Student: The target is a phosphotyrosine protein phosphatase I domain-containing protein from Chlorobiales.

Target sequence: MKRSILFLCTANAIRSQIAHALLESLSADFVVYSAGVTPVRTIDKLTFQTLREIGVDISSHRTSDIEEFRHVTLDILITMSATAYRDCPRWLYENEQLICGHWGFEDISGRGAARFRELRDHIMLHLRAFLAEYRPELSRDELAALVRKFTR

Starting binder: MLSEEDRRLKENLEERFREADMADGFELFMKVKRRPLTEAQQRILSEELDRFLEEQERRRRRRERRRQ

The predicted pose of the binder on its target:
Amino acid sequence: MKRSILFLCTANAIRSQIAHALLESLSADFVVYSAGVTPVRTIDKLTFQTLREIGVDISSHRTSDIEEFRHVTLDILITMSATAYRDCPRWLYENEQLICGHWGFEDISGRGAARFRELRDHIMLHLRAFLAEYRPELSRDELAALVRKFTR
Amino acid sequence: MLSEEDRRLKENLEERFREADMADGFELFMKVKRRPLTEAQQRILSEELDRFLEEQERRRRRRERRRQ
């Protein structure tokens, strides 16, 4: 059975969408979700554009509120912004079996395409490094240690 | 005015966050947040986390300046 992973940031318009899209493109081993603690209405146009530049199409993605996932069984939660780190809802982490990590990346809202490409490429590198050590056969404790290793 | 119990929590969090990197701090925060906390204790935790995150951001900026 595939492990589920949710990428959580503030607005779900940039960082968590990029991580969501790239992990889906790089691996068939996960069910991938993304959400925001205070989501905006639409994905940033530059998020869409810079992913399309590398052949990744997220036209089917939308922004989602983390509260929509109350009934979804999650294996891994990755927070990607300070606000998501601080304001992650209690119901998520009350499950002591949930493996939590933090992949902090700069908030680049309002910046130009070059900064979006840099962010995309940095998230890609982090994902590739994580996937190089990931195996579906990892025990829960081994997976928790791996997620802790990649917390930044 | 903080109770003795609340003061002990604050001092313990200050000490542990001071020594923590990002992974240590995240783990500490989650462990404490899972406990049944009073409103005062929740406020203490939130304030100490904010200080920790500000310090981690300052450390990150220093590392980036060295690479220039």
């Amino acid at each position: 059975m595939k492990r589920s992973i949710l990428f959580l940031c503030t607005a779900n318009a940039i960082r968590s969408q990029i991580a969501h899209a790239l992990l889906e493109s790089l691996s068939a081993d996960f069910v991938v979700y993304s959400a925001g603690v205070t989501p905006v209405r639409t994905i940033d146009k530059l998020t869409f554009q810079t992913l399309r530049e590398i052949g990744v199409d997220i036209s089917s993605h939308r922004t989602s509120d983390i509260e929509e996932f109350r009934h979804v069984t999650l294996d891994i939660l990755i927070t990607m912004s300070a606000t998501a780190y601080r304001d992650c809802p209690r119901w998520l982490y009350e499950n002591e079996q949930l493996i939590c990590g933090h992949w902090g990346f700069e908030d680049i809202s309002g910046r130009g395409a070059a900064r979006f490409r840099e962010l995309r490429d940095h998230i890609m590198l982090h994902l590739r490094a994580f996937l190089a050590e990931y195996r579906p056969e990892l025990s829960r404790d081994e997976l928790a240690a791996l997620v802790r290793k990649f917390t930044r | 005015m903080l109770s003795e119990e609340d003061r002990r929590l604050k001092e313990n969090l200050e000490e542990r966050f001071r020594e923590a990197d990002m992974a240590d701090g995240f783990e500490l925060f989650m462990k404490v947040k899972r406990r049944p906390l009073t409103e005062a204790q929740q406020r203490i935790l939130s304030e100490e986390l904010d200080r920790f995150l500000e310090e981690q951001e300052r450390r990150r900026r220093r590392r980036e300046r060295r690479r220039q």

Tutor: Every structure and binding outcome here is computed, and none comes from a measurement.

Student: In binder helix 2, Asp24 pairs with target Arg148, Phe26 lies against target Tyr85 and Cys100, and Arg34 hydrogen-bonds to target Arg90 and Tyr93. Phe52, in helix 3, grazes target Tyr85. Is predicted binding worse or better with Asp24Asn + Phe26Glu + Arg34Ala + Phe52Tyr?

Tutor: Far worse, with no reliable placement on the target. Removing two charges and putting carboxylate against a nonpolar surface could each hurt, but this step cannot separate them.

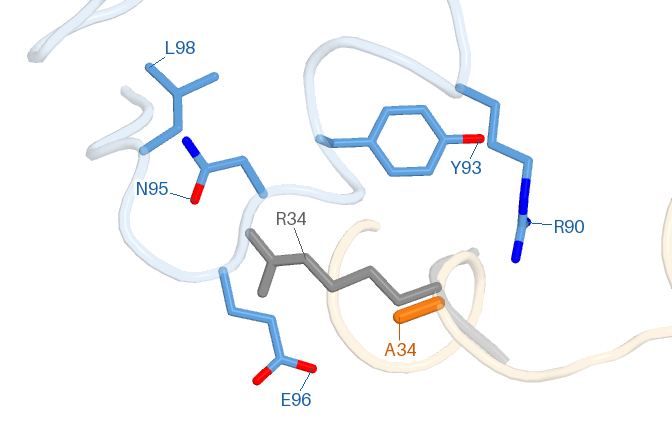
Arg34Ala laid onto the earlier pose near target Arg90, Tyr93 and Glu96, with the old side chain gray, the new orange and target residues blue. The close-ups each come from a single predicted structure, whose polar contacts are dashed; the description keeps to bonds found in a majority of the models.

Student: Binder Pro36, in a loop, has no lasting target contact. Could you tell me whether Pro36Asn improves predicted affinity?

Tutor: Yes, greatly, and this becomes the incumbent. Asn36 hydrogen-bonds to target Arg90, and binder Ser46 to target Arg86, though two backbone hydrogen bonds disappear elsewhere. Releasing proline's constraint may let the loop settle better.

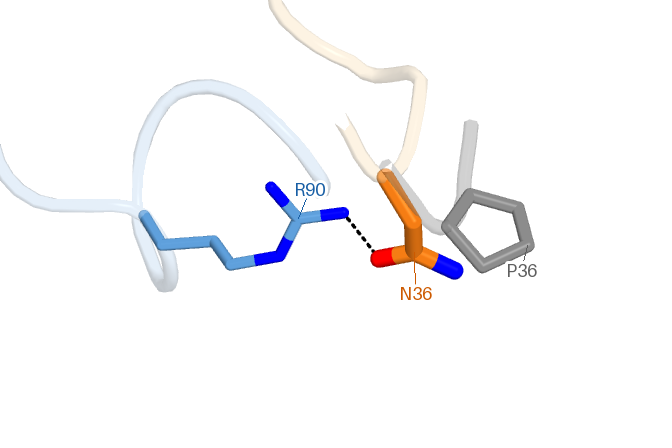
Pro36Asn beside target Arg90.

Student: Binder Phe26 covers target Tyr85, Thr151 and the Cys100–His102 strand. Lys33 touches the target's Arg86 backbone and Tyr93, while Met30 and Leu53 only brush the surface. Does Phe26Leu + Met30Phe + Lys33Arg + Leu53Glu make the modelled binder stickier?

Tutor: Yes, stickier, and all four carry forward. Leu26 covers less, but Phe30 nestles against target Tyr85, Cys88, Tyr93 and Cys100. Arg33 adds hydrogen bonds to the target's Tyr85 backbone and Arg90. Glu53 hydrogen-bonds to target Tyr85 and forms a salt bridge with Arg86. Nonpolar packing and polar pairing plausibly both help, though no substitution earns the credit alone.

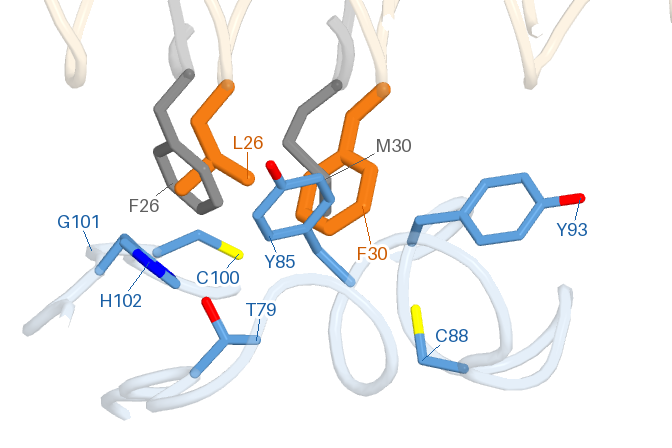
Phe26Leu and Met30Phe among target Tyr85, Cys88, Tyr93 and Cys100.

Student: Binder Met22 rests on target Tyr85, His102, Thr151 and Arg152, Glu27 pairs with target Arg148, Phe29 lies on target Tyr85 and Arg86, and Phe30 fills its patch. How would Met22Phe + Glu27Tyr + Phe29His + Phe30Tyr change predicted engagement?

Tutor: It weakens engagement sharply. The Glu27 salt bridge goes, and Tyr30 loses target Tyr85. His29 trades packing for a hydrogen bond to the target backbone, apparently too little compensation.

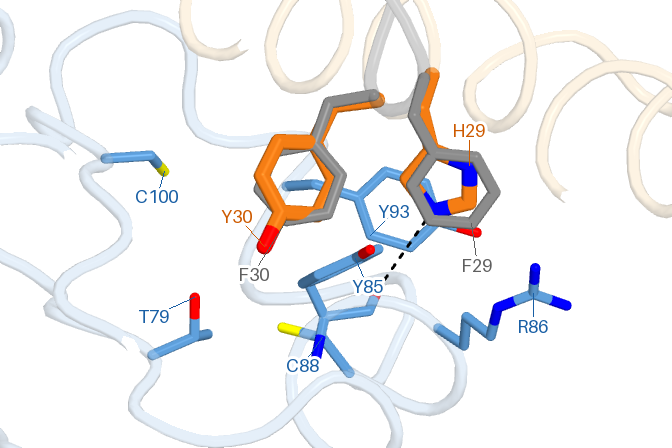
Phe30Tyr and Phe29His near target Tyr85, Arg86, Cys88 and Tyr93.

Student: Binder Leu49, in helix 3, leans on target Tyr85 and Arg86. Is computed binding worse or better with Leu49Tyr?

Tutor: Much worse. Tyr49 keeps only Tyr85, and binder Met22, Phe29 and Phe30 each lose a contact, despite a new salt bridge from binder Glu64 to target Arg152. The larger ring probably disturbs the surrounding fit.

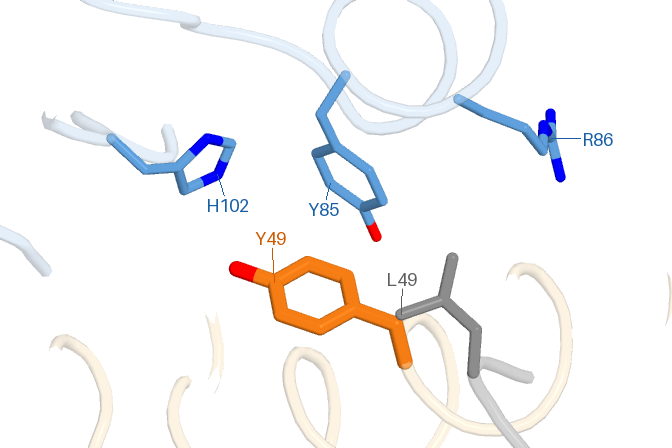
Leu49Tyr near target Tyr85, Arg86 and His102.

Student: Binder Asp21 skims target Arg148, and Ala23 sits against target Arg148 and Thr151. Phe29 covers target Tyr85 and Arg86, and Arg34 reaches target Arg90, Tyr93, Glu94 and Glu96. Does Asp21Ser + Ala23Phe + Phe29Arg + Arg34Ile improve predicted affinity?

Tutor: No, it drops steeply, leaving no dependable pose. Crowding at 23, a positive charge beside target Arg86 and loss of arginine's hydrogen bonding are all possible causes.

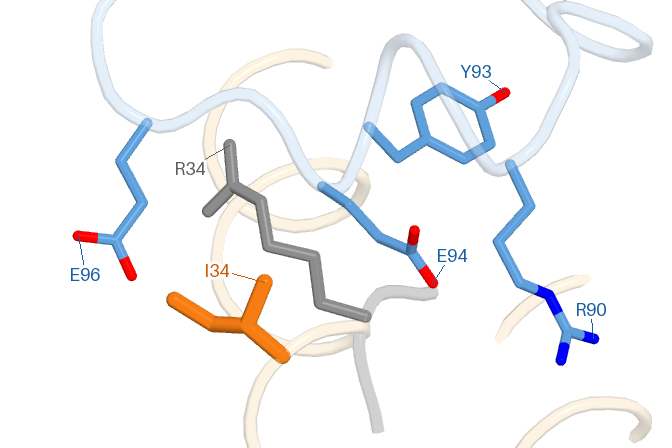
Arg34Ile with target Arg90, Tyr93, Glu94 and Glu96.

Student: Binder Arg62, in helix 3, has no regular target partner. Does Arg62Glu make the modelled binder stickier?

Tutor: No, about equally sticky, so the incumbent stays. Glu62 has no partner either, which likely explains why reversing the charge matters little.

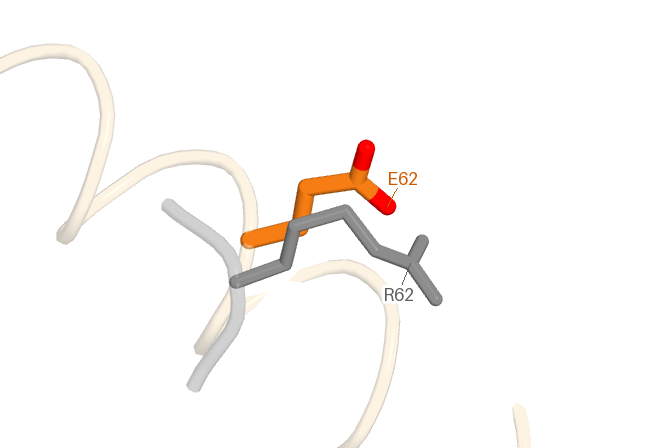
Arg62Glu, with no target residue close enough to draw.

Student: Binder Ala23 and Asp24 meet target Arg148, while Leu26 and Phe30 share target Tyr85 and Cys100. How would Ala23Gly + Asp24Lys + Leu26Glu + Phe30Met change predicted engagement?

Tutor: It weakens it severely, and no trustworthy complex emerges. Lysine would face a like charge, glutamate would sit on nonpolar surface, and glycine can loosen a helix. Any of these could contribute.

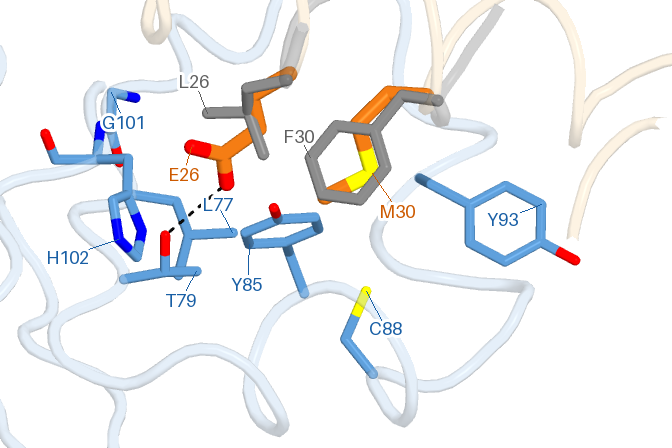
Leu26Glu and Phe30Met with target Tyr85, Cys88, Tyr93 and Gly101.

Student: Binder Arg34 hydrogen-bonds to the target's Tyr93 backbone and Arg90, and touches target Glu94 and Glu96. Is predicted binding worse or better with Arg34Phe?

Tutor: Far worse. Phe34 still meets Arg90 and Tyr93, but loses the bond to Tyr93 and both glutamates. Binder Leu26 and Phe30 also slip off target Cys100. This suggests that arginine's long, polar side chain helps seat the whole helix.

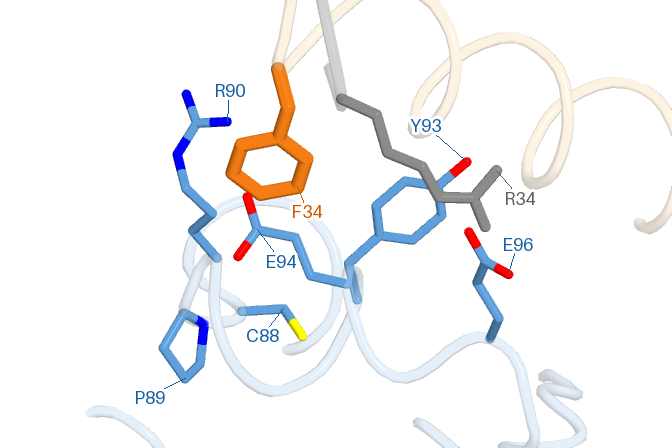
Arg34Phe near target Arg90, Tyr93, Glu94 and Glu96.

Student: Binder Phe29 and Glu53 contact target Tyr85 and Arg86, Ser46 hydrogen-bonds to that arginine, and Arg34 holds the target's Tyr93 backbone. Would Phe29Trp + Arg34Lys + Ser46Pro + Glu53Ala improve predicted affinity?

Tutor: No, it falls a long way. Trp29 adds a hydrogen bond to the target backbone, and Lys34 pairs with target Glu96 but misses the Tyr93 backbone. Pro46 and Ala53 give up their polar bonds, and those losses probably outweigh the gains.

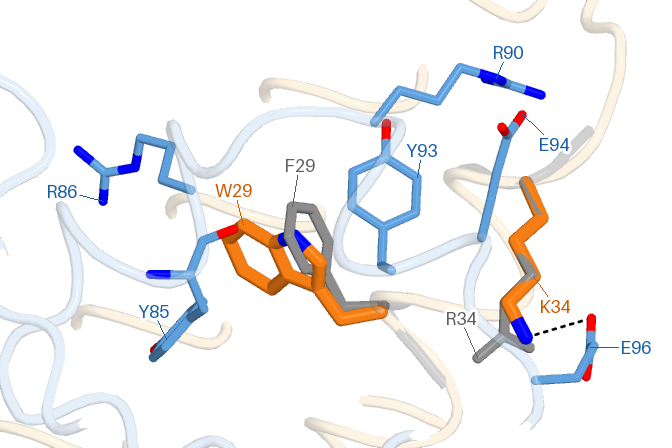
Arg34Lys and Phe29Trp near target Tyr85, Arg86, Tyr93 and Glu96.

Student: Binder Ala23 touches target Arg148 and Thr151, Leu26 and Phe30 lie on target Tyr85 and Cys100, and Glu53 pairs with target Arg86. Does Ala23Glu + Leu26Met + Phe30Met + Glu53Leu make the modelled binder stickier?

Tutor: No, far less sticky, with no convincing pose. Methionines preserve nonpolar character but not shape, position 23 grows, and leucine cannot form a salt bridge. The blame cannot be divided.

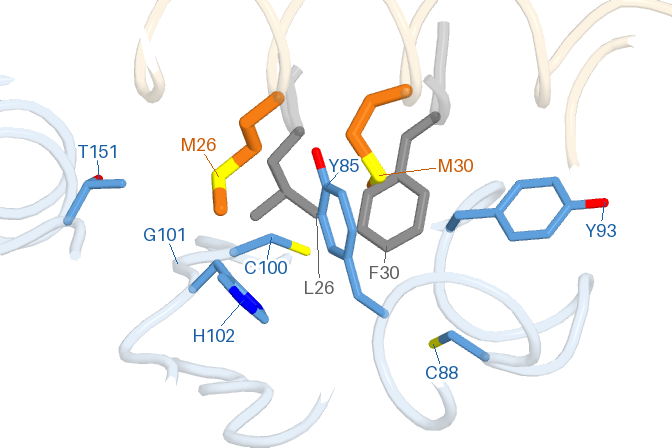
Leu26Met and Phe30Met with target Tyr85, Cys88, Tyr93 and Cys100.

Student: Binder Met22 spans target Tyr85, His102, Thr151 and Arg152, and Arg33 bonds to the backbone of target Tyr85 and Arg86. Loop residues Arg35 and Asn36 now only graze target Arg90. How would Met22Pro + Arg33Lys + Arg35Leu + Asn36Pro change predicted engagement?

Tutor: It weakens engagement. Pro22 loses Tyr85 and His102, Lys33 loses the Tyr85 bond, and the loop leaves Arg90. Target Arg86 also loses its bonds to binder Ser46 and Glu53. Restoring proline at 36 may contribute, given its effect alone earlier.

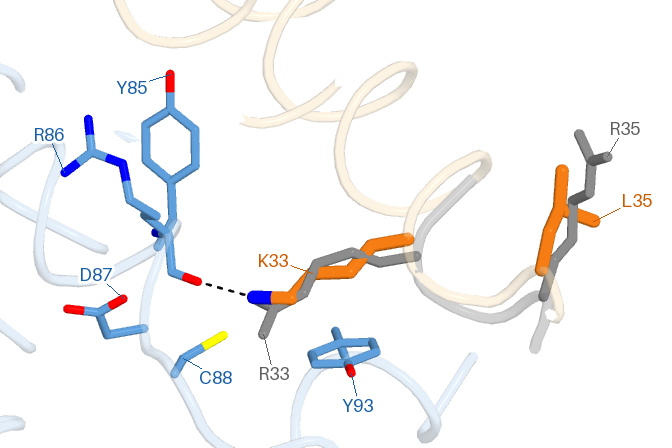
Arg33Lys and Arg35Leu with target Tyr85, Arg86 and Tyr93.

Student: Binder Glu53 hydrogen-bonds to target Tyr85 and pairs with target Arg86. Is computed binding worse or better with Glu53His?

Tutor: Much worse. His53 keeps a hydrogen bond to Tyr85 and touches target Ala82, but the salt bridge vanishes, as does binder Ser46's bond to Arg86. The negative charge seems to matter here.

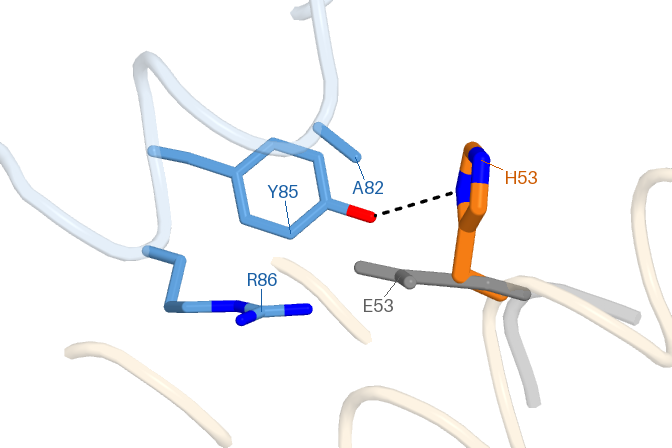
Glu53His near target Ala82, Tyr85 and Arg86.

Student: Binder Ala23 tucks against target Arg148 and Thr151. Could you say whether Ala23Glu alone improves predicted affinity?

Tutor: No, it drops heavily, and the binder has no reliable placement. Despite the nearby arginine, there may be too little room for glutamate. Designs with phenylalanine or glycine here also fare badly, consistent with a need for a small, helix-favoring residue, though those carry other substitutions.

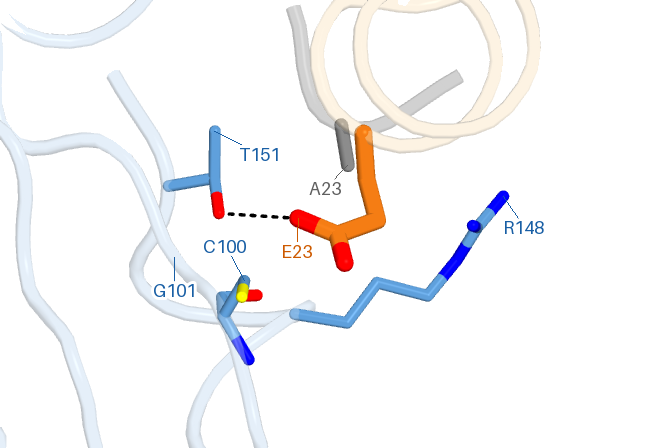
Ala23Glu with target Cys100, Gly101, Arg148 and Thr151.

Student: Binder Met22 lies on target Tyr85 and His102, Glu27 pairs with target Arg148, and Arg35 and Asn36 skim target Arg90. Does Met22Phe + Glu27Leu + Arg35Glu + Asn36Asp make the modelled binder stickier?

Tutor: No, much less sticky. Glu35 gains a salt bridge to Arg90, but Leu27 abandons Arg148 and Phe22 loses Tyr85. Both steps combining Phe22 with loss of Glu27 do poorly, so either could be responsible.

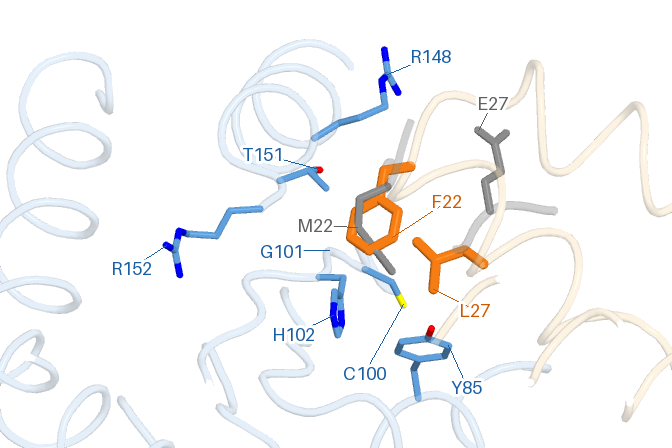
Met22Phe and Glu27Leu near target Tyr85, His102, Arg148 and Thr151.

Student: Binder Arg67, at the end of helix 3, has no stable target contact. How would Arg67Tyr change predicted engagement?

Tutor: It leaves engagement essentially unchanged, and the incumbent stays. Tyr67 finds no lasting partner, presumably because it lies outside the interface.

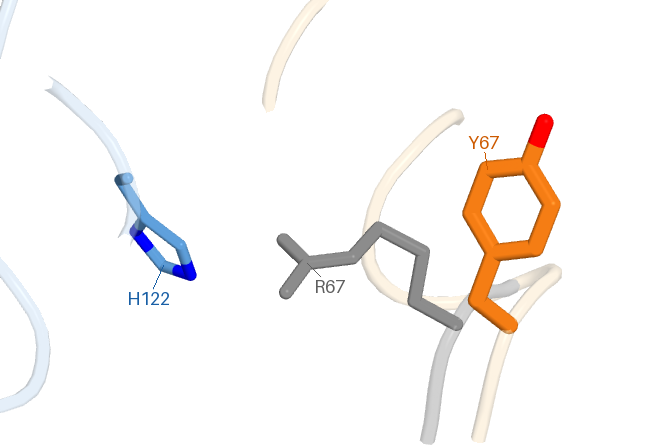
Arg67Tyr with target His122.

Student: Which design is best overall?

Tutor: The one carrying Phe26Leu + Met30Phe + Lys33Arg + Pro36Asn + Leu53Glu. It is predicted to bind far better than the start, with a confidently modelled interface.

Final binder: MLSEEDRRLKENLEERFREADMADGLELFFKVRRRNLTEAQQRILSEELDRFEEEQERRRRRRERRRQ

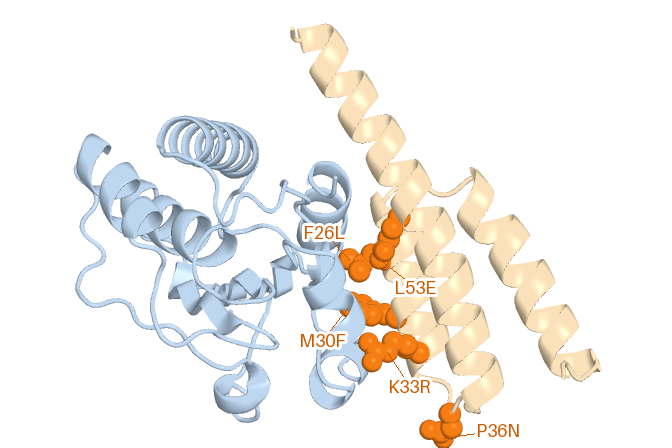
The whole final complex, target pale blue and binder pale orange, with side chains that differ from the start as orange spheres.

Student: What does this target want from a binder?

Tutor: The predictions favor nonpolar packing around target Tyr85 and the Cys100–His102 strand, supplied by binder Met22, Leu26, Phe29, Phe30 and Leu49. Around that center they favor acids facing target arginines: binder Asp24 and Glu27 for Arg148, and Asp50 and Glu53 for Arg86, helped by Ser46. Binder Arg33 and Arg34 supply hydrogen bonds to the target backbone, with alanine preferred at 23 and asparagine over proline at 36.

Single substitutions argue against glutamate at 23, tyrosine at 49, phenylalanine at 34 and histidine at 53. Combined steps suggest, less firmly, avoiding charge at 26 and keeping the acids at 24 and 27. The substitutions tried at 62 and 67 make little predicted difference.